Shaping a nanobody against an archaeal exonuclease-like protein

The surface this nanobody covers is a patchwork of exposed loops, short stretches of strand and the flanks of helices, with charged side chains sitting close to oily ones. It belongs to an archaeal protein predicted to contain a PolB-like 3'-5' exonuclease domain. All structures and outcomes here are computed, and none has been tested in the lab.

Target sequence: MNYIFLDIETVPLEITHEDVRNYLMDKKISKERRSMDANYAKIIVIGLKILNNEEIKLFSSDNEKELLQNFWNFLRENTPFTIVTHNGYKFDIPFLVLRSCINNIETPFQINTNPWSMERSNHFDTMIFFSHYGAFTNPNLGILSKLHNLEIASEGKVTGADVERLYNEGKLEEIKKHCGQDIKLLEKIFEKLCLDYLKRVRI

Starting nanobody: QLQLVESGGGLVQAGGSMRLSCAASGFIDQDVIGWHRQAPGKQRELVAKIGGSSTIYDDSVKGRFTISRDNTKNTVYLQMNSLKVEDTAVYYCAAWVPYFGLGYEYWGQGTQVTVSS

Here is the predicted structure of the unmutated complex.
């Protein structure tokens, strides 16, 4: 079983159709909100890391179709797997699936996004686990790391809010670095706080 | 607890065909099911596996063997064509089943396949 840590980076689509632009303005849908909606944004970086493998795969391209093909091929090459995300039930996986549909790409795996089935699934979401299925507010991954003294050495001047600006400036390598840092943090949180507990729970 | 039962093994002449079945108490699309084999005096080796619509084959069986699944019957099949004496082995069904992000491995009892010249 391969534990695969996943994170994506997205940017808003350039919207030129007047009716679509007017709709988004009338609904007061910010660029930040658009980057979180697969109908109004595209994926520009996909980060993948296998637990206890030092290599982080960082796929990036202006060609979203190529990026998505690389993602699904990576999963094929690493079966059986469990995907580990933070908020991937509501963000990363729906984004990957919808953008794959839009790009007419085969999706050879169903990755669970139903929180009612997380127990018997191929997808562990740390946000669901640490909010404990809605009992508590949804935690920020960076805050969890600080709370538990699990921070990584940060060269990080980049936050998610910087991604569109960096993309428009042609600075994909800084976006990839940000994605890699988030993946390392997710791995550390999962390994230190989730995995040891889950190993002791008999199923 | 997942239960796996293999069937369809037996004696077959070289060049012949055979289909193995692995019936389970319940599969979901997210499970990964595979066939392994163990020849006398050799280690168990992967033959084929299926997860979702993705299939993977060992090089020694590519083009001769086909793995497929029917989720409505909770069954995985291995169609073996152009059988060789070297394919003689006990064939085991295995499933990798995710629970809370943990992976669990289940094995069947095995079924003997004997290819005669």
């Amino acid at each position: 079983m391969n534990y695969i840590f996943l994170d994506i980076e997205t940017v808003p689509l350039e919207i030129t159709h007047e009716d679509v632009r007017n709709y988004l303005m009338d609904k007061k849908i910010s660029k930040e909100r658009r980057s979180m909606d697969a109908n109004y944004a595209k994926i520009i970086v996909i980060g993948l890391k296998i637990l206890n493998n030092e290599e982080i795969k960082l796929f990036s391209s202006d060609n979203e179709k190529e990026l998505l093909q690389n993602f699904w091929n990576f999963l094929r090459e690493n079966t059986p797997f469990t995907i580990v995300t933070h908020n991937g039930y509501k963000f990363d996986i729906p984004f990957l699936v919808l953008r794959s549909c839009i790009n007419n790409i085969e999706t050879p795996f169903q990755i669970n996004t139903n929180p009612w089935s997380m127990e018997r699934s191929n997808h562990f979401d740390t946000m669901i686990f640490f909010s404990h299925y809605g009992a508590f507010t949804n935690p920020n991954l960076g805050i969890l790391s600080k709370l538990h003294n699990l921070e990584i050495a940060s060269e990080g001047k980049v936050t998610g809010a910087d991604v569109e600006r960096l993309y428009n400036e042609g600075k994909l390598e800084e976006i990839k670095k940000h994605c890699g840092q988030d993946i390392k943090l997710l791995e550390k949180i999962f390994e230190k706080l989730c995995l040891d507990y889950l190993k002791r729970v008999r199923i | 607890q997942l239960q796996l039962v293999e069937s369809g093994g037996g004696l077959v002449q070289a060049g012949g065909s055979m289909r193995l079945s692995c019936a389970a108490s319940g599969f979901i699309d997210q499970d990964v099911i595979g066939w392994h084999r163990q020849a006398p005096g050799k280690q168990r080796e992967l033959v084929a596996k299926i997860g979702g619509s993705s299939t993977i084959y060992d090089d020694s069986v590519k083009g001769r063997f086909t793995i497929s699944r029917d989720n409505t019957k909770n069954t995985v099949y291995l169609q073996m064509n152009s059988l060789k004496v070297e394919d003689t082995a006990v064939y085991y069904c295995a499933a990798w089943v995710p629970y809370f992000g943990l992976g669990y491995e289940y094995w069947g009892q095995g079924t003997q396949v004997t290819v005669s010249s």

Numbering runs sequentially along each chain, with no antibody scheme. All three of the nanobody's binding loops meet the target. CDR1 touches target Pro80 and the loop from Arg120 to Asn122, while CDR2 lies against target Thr79, Glu106, Pro108 and Phe109. CDR3 follows the target's Arg120 loop and reaches Tyr3, Thr82, Leu198 and Ile203.

Each candidate makes its swaps in the baseline, the best nanobody so far, and is compared with it. Swapped residues always belong to the nanobody, and the partners they touch belong to the target.

The first candidate is Y99L/F100L, in CDR3. Tyr99 rests against target Glu119, Arg120 and Ile203, while Phe100 touches Glu119 and Leu198 and shares a backbone hydrogen bond with Glu119. The pair is predicted to impair binding. No reliable bound structure emerges, but leucines may cover this surface less well than broad aromatic rings.

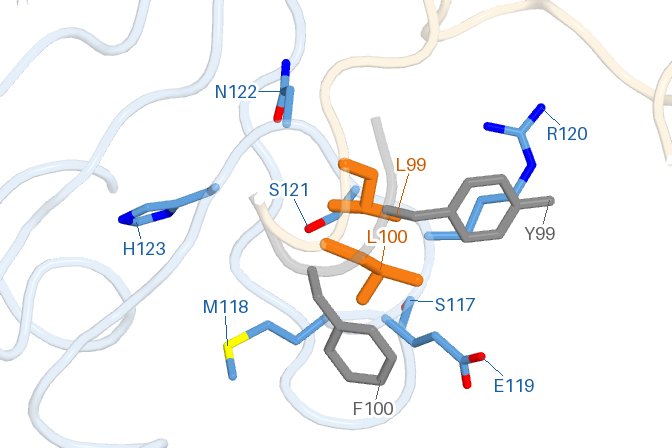
Y99L/F100L laid onto the baseline pose near target Glu119 and Arg120, with old side chains gray, new ones orange and target residues blue. In every panel, a dashed line is a polar contact in that particular model; the description keeps to bonds found in a majority of the models.

Next comes S53R/G101F. Ser53 in CDR2 hydrogen bonds to target Glu106 and pairs backbones with Pro108, and the backbone of Gly101 in CDR3 bonds to Tyr3 and Thr82. These swaps are predicted to be harmful. Both add bulk, but the resulting complex is too uncertain to show whether size is the trouble.

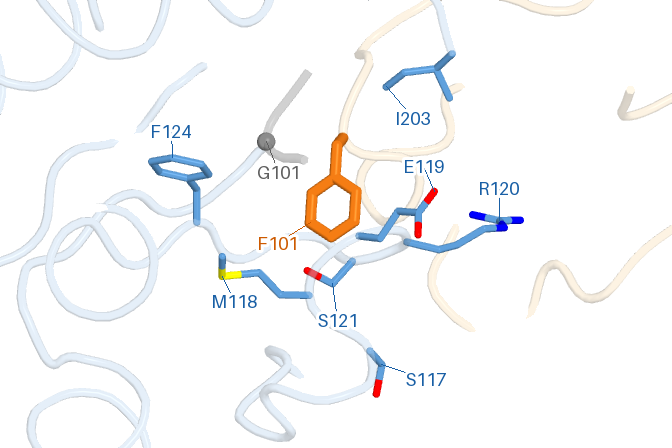
G101F overlaid on the baseline pose beside target Met118, Ser121 and Phe124.

G51L/F100H changes Gly51 in CDR2, which only grazes target Pro108 and Phe109, and Phe100, which sits on Glu119 and Leu198. The prediction is impaired binding. The new contacts are unresolved, though histidine, being smaller and more polar, may be a poorer partner for a leucine.

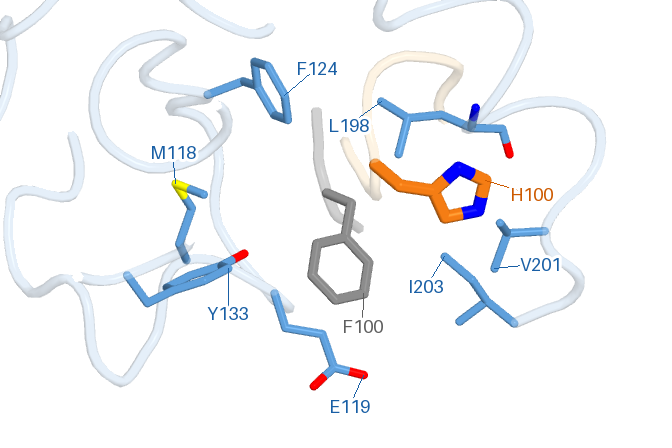
F100H placed on the baseline pose among target Met118, Leu198 and Ile203.

In K49Y/L102W, aromatic rings replace Lys49 of CDR2, which hydrogen bonds to the backbone of target Thr79, and Leu102 of CDR3, which leans on Leu198. This candidate is predicted to be harmful, and it has no dependable placement. A stiff tyrosine may struggle to reach a backbone oxygen that flexible lysine finds easily.

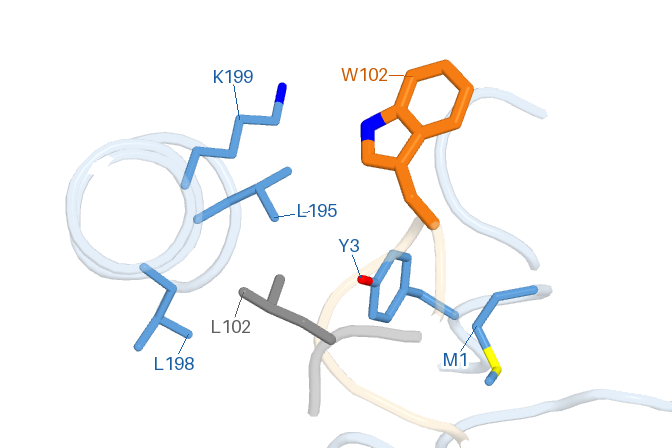
L102W superimposed on the baseline pose near target Tyr3, Leu195 and Leu198.

V32F/I56W enlarges Val32 in CDR1, which sits against target Pro80, and Ile56 in CDR2, which brushes Arg76 and Thr79. Together they are predicted to impair binding. Where the rings settle is unclear, but a contact that already suits valine may have little room for more.

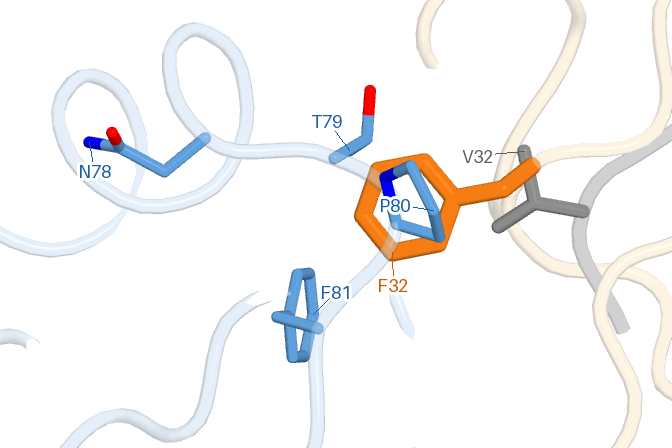
V32F laid onto the baseline pose beside target Thr79, Pro80 and Phe81.

D31E/Y99R alters two neighbors of target Arg120. Asp31 in CDR1 forms a salt bridge with it, and Tyr99 lies against it. The change is predicted to be harmful. With no trustworthy structure, one can only suggest that the longer glutamate shifts the salt bridge or that the new arginine repels the target's.

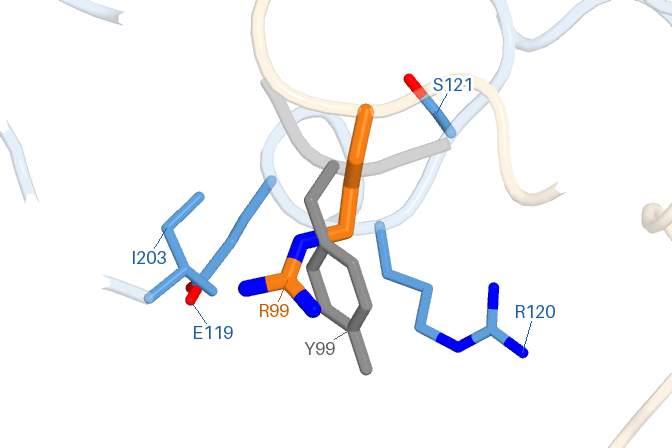
Y99R overlaid on the baseline pose near target Glu119, Arg120 and Ile203.

Q30N/Y99R combines the same Tyr99 swap with one at Gln30 in CDR1, which touches target Ser121 and Asn122 and bonds to the latter's backbone. Binding is predicted to be impaired, and the pose is uncertain. The shared arginine is a natural suspect, although neither candidate tests it alone.

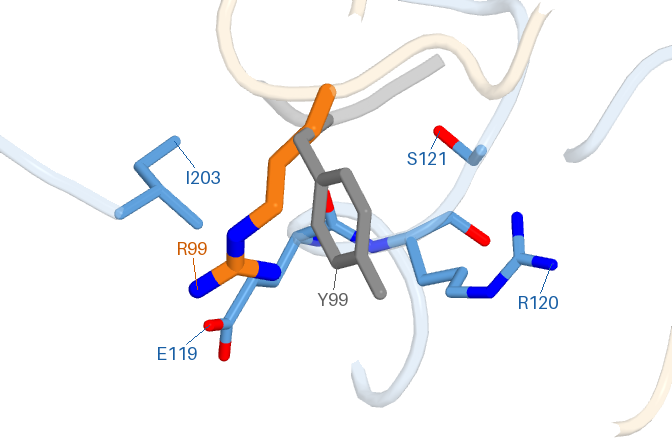
Y99R placed on the baseline pose alongside target Glu119, Arg120 and Ser121.

G101I/L102N changes adjacent CDR3 residues: Gly101, whose backbone bonds to target Tyr3 and Thr82, and Leu102, which contacts Leu198. The swaps are predicted to be harmful. Their contacts cannot be read with confidence, but polar asparagine seems a poor match for an oily spot on the target's helix.

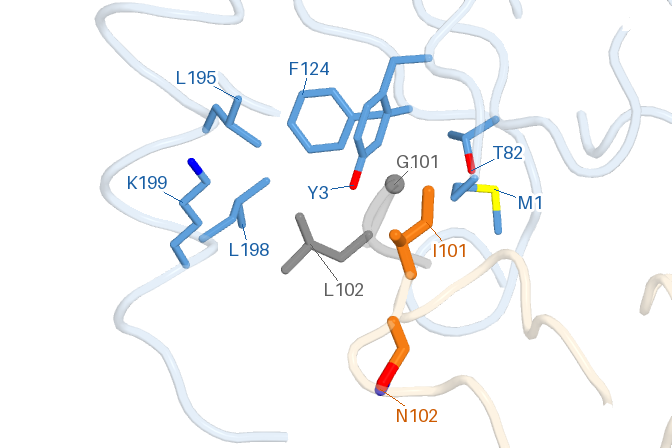
G101I/L102N superimposed on the baseline pose near target Tyr3, Thr82 and Leu198.

K49A/L102M trims away the lysine that bonds to target Thr79 and puts methionine in place of the leucine on Leu198. This is predicted to impair binding, with no convincing complex. Methionine stays hydrophobic, so losing the lysine's hydrogen bond is the simpler guess, though either swap could matter.

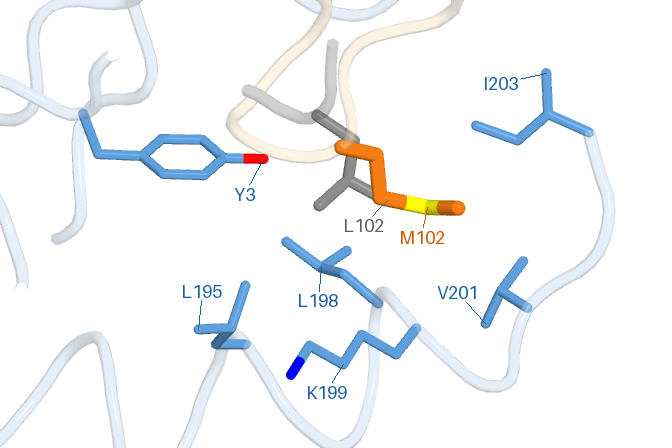
L102M laid onto the baseline pose beside target Leu195, Leu198 and Lys199.

Q30N/V97I shortens the glutamine that bonds to target Asn122 and enlarges Val97, a CDR3 residue in faint contact with Met1 and Arg120. The combination is predicted to be harmful. No firm pose explains why, but asparagine may hold its amide just short of the target backbone.

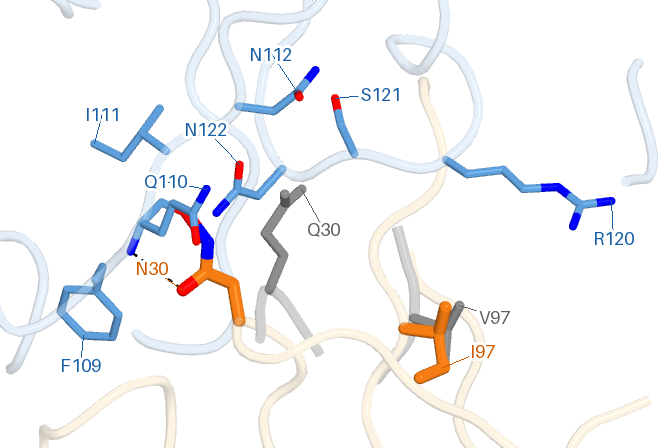
Q30N/V97I with target Phe109, Arg120, Ser121 and Asn122.

S53R/P98N replaces Ser53, the partner of target Glu106 and Pro108, and Pro98 in CDR3, which rests on Ser121 and Asn122. The pair is predicted to improve binding and becomes the baseline.

Arg53 keeps the backbone bond to target Pro108 and lies against that residue, although the bond to Glu106 goes. Asn98 touches target Asn122 and makes a backbone hydrogen bond to Arg120. Nearby, the nanobody's Gln30, Phe100 and Gly101 gain bonds to the target backbone at Arg120, Met118 and Ser121, respectively, while Gln30 leaves Ser121 and Gly101 loses its bond to Tyr3. Proline restricts a chain's shape and has no backbone hydrogen to donate, so removing it may let CDR3 follow the target loop more closely. Arg53 may contribute too.

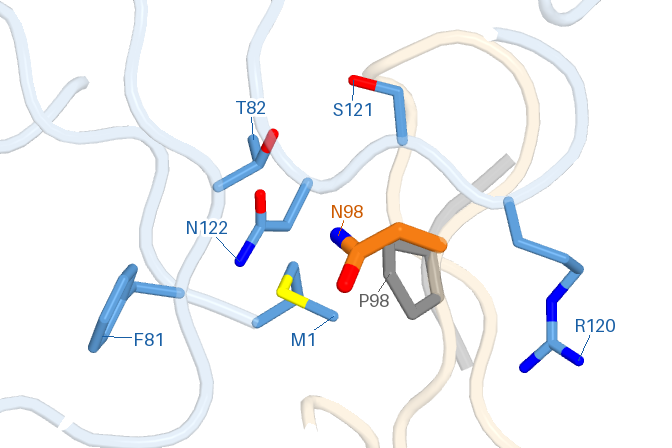
P98N with target Thr82, Arg120, Ser121 and Asn122.

On this baseline, V32I/G51E changes the valine on target Pro80 and the glycine that skims Phe109. It is predicted to be very harmful, leaving no credible pose. Glutamate may force charge and bulk beside an oily ring, or the turn in CDR2 may need glycine's flexibility.

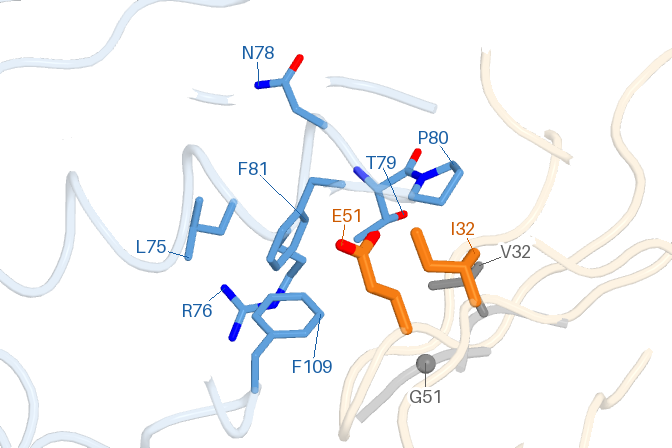
V32I/G51E overlaid on the baseline pose near target Arg76, Pro80 and Phe109.

D31N/I33V lies within CDR1, where Asp31 pairs with target Arg120 and Ile33 has no lasting target contact. The swaps are predicted to impair binding severely. The new arrangement is uncertain, but neutral asparagine cannot form a salt bridge, which suggests that the charge matters. The smaller valine might also change how the loop is supported.

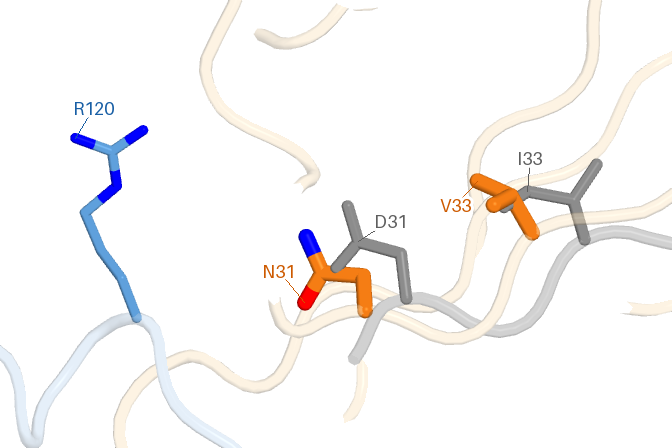
D31N/I33V with target Arg120.

Q30N/G101Y involves two links to the target backbone, from Gln30 to Arg120 and from Gly101 to Ser121. The prediction is strongly harmful, with no clear binding mode. Every candidate with Q30N has fared worse, hinting that glutamine's reach matters, but the tyrosine's effect cannot be separated out.

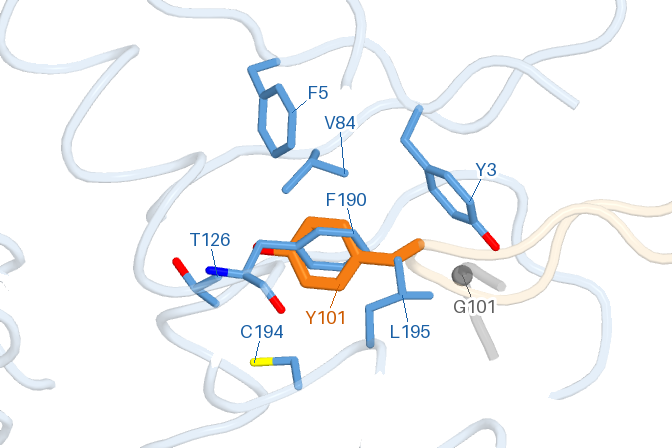
G101Y placed on the baseline pose among target Tyr3, Phe190 and Leu195.

In N98Q/F100N, the outgoing Asn98 bonds to target Arg120 and touches Asn122. Phe100 pairs backbones with Met118 and Glu119 and nestles against both, as well as Ile203. Binding is predicted to be greatly impaired. The contacts are unresolved, though a small amide would plausibly fail to replace the ring against methionine and isoleucine.

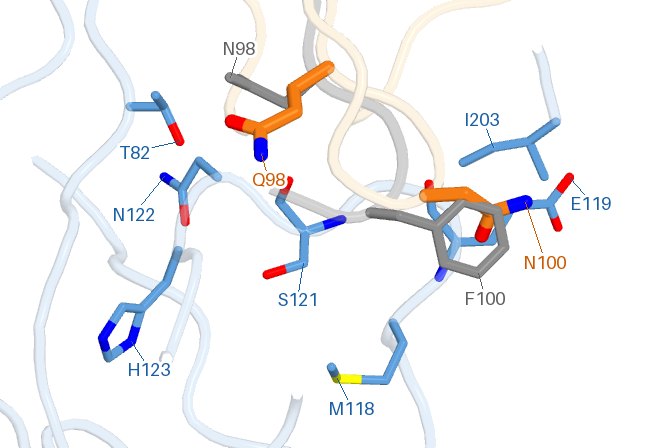
N98Q/F100N superimposed on the baseline pose near target Met118, Asn122 and Ile203.

N98S/L102I shrinks that same asparagine beside target Arg120 and Asn122 and reshapes Leu102, which now touches Phe124, Phe190 and Leu198. This candidate is predicted to be helpful, and both swaps carry forward. Ile102 keeps those partners and adds target Lys199 and Ile203, whereas Ser98 only brushes its surroundings. Isoleucine's branching may fit the hydrophobic patch well enough to offset the lost bond, though neither swap is tested alone.

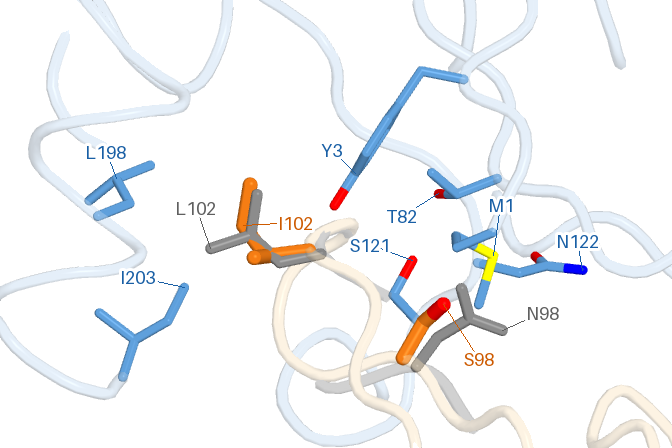
N98S/L102I with target Thr82, Asn122, Leu198 and Ile203.

R53F/S98D replaces Arg53, which in this baseline forms a salt bridge with target Glu106 as well as holding Pro108, and Ser98, loosely placed near Met1, Thr82 and the Arg120 loop. It is predicted to be very harmful, and no reliable complex results. Phenylalanine cannot keep the salt bridge, and aspartate may bring an unwelcome charge near target Glu119.

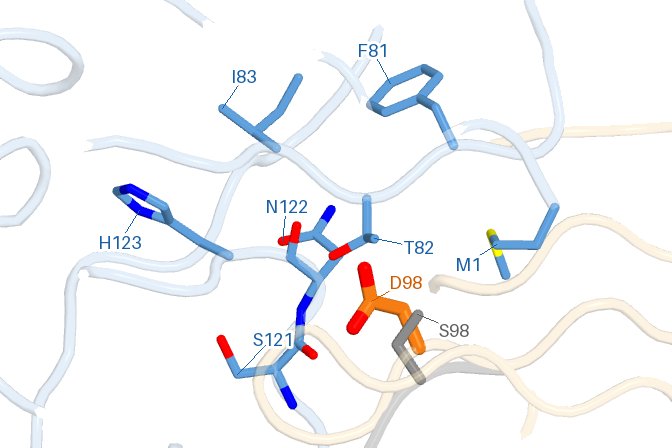
S98D laid onto the baseline pose beside target Thr82, Ser121 and Asn122.

S98N/G101F returns the lightly engaged Ser98 to asparagine and adds a ring at Gly101, whose backbone bonds to target Thr82 and Ser121. The pair is predicted to improve binding and is kept.

Asn98 hydrogen bonds to target Thr82 and regains its backbone bond to Arg120. Phe101 bonds through its backbone to target Tyr3 and settles among Met118, Ser121, His123, Phe124 and Leu198. In exchange, the nanobody's Phe100 loses its backbone bond to Met118, and Ile102 leaves Phe124 and Phe190. The ring probably fills space that glycine leaves open, with asparagine adding a polar anchor.

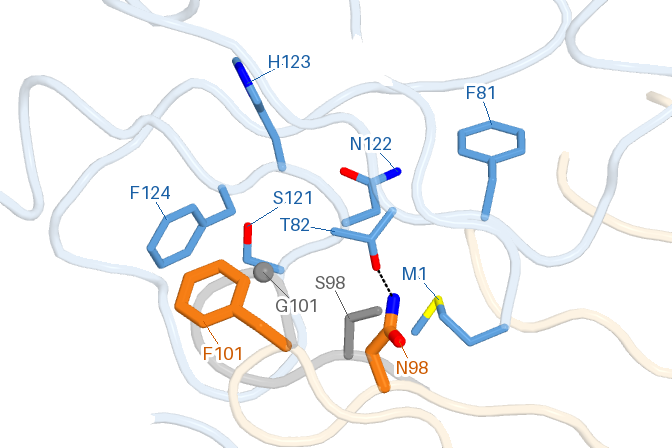
S98N/G101F with target Thr82, Ser121, His123 and Phe124.

That candidate is the best overall, differing from the start by S53R/P98N/G101F/L102I. It is predicted to bind far better than the starting nanobody, although confidence in its modelled interface is only moderate.

Final nanobody: QLQLVESGGGLVQAGGSMRLSCAASGFIDQDVIGWHRQAPGKQRELVAKIGGRSTIYDDSVKGRFTISRDNTKNTVYLQMNSLKVEDTAVYYCAAWVNYFFIGYEYWGQGTQVTVSS

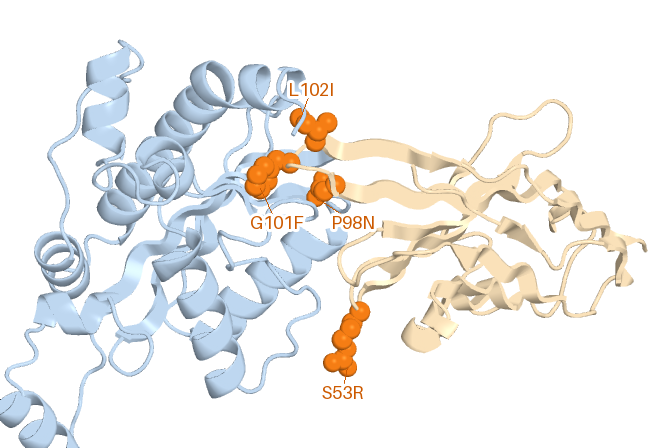
The whole final complex, with the target pale blue, the nanobody pale orange and the side chains that differ from the start as orange spheres.

The predictions favor a binder that holds the target's Arg120 loop with both polar bonds and rings. On the nanobody, that means a negative Asp31 for the salt bridge, a Gln30 long enough to reach the backbone, and aromatic Tyr99 and Phe100. Position 98 does best with a small, neutral, polar residue such as asparagine or serine. Next to it, hydrophobic Phe101 and Ile102 suit the patch around target Met118, Phe124 and Leu198. Elsewhere, the favored design keeps compact Val32 on target Pro80, Lys49 bonded to Thr79 and positive Arg53 opposite Glu106.

They disfavor candidates that remove the rings at nanobody positions 99 and 100, shorten Gln30, neutralize Asp31, replace Lys49, make position 102 polar or enlarge positions 32 and 51. Because the swaps come in pairs, each of these is an inference, and context counts. S53R/G101F is predicted to be harmful beside Pro98 and Leu102, yet both swaps belong to the best design, so a large side chain is best judged together with the loop that has to position it.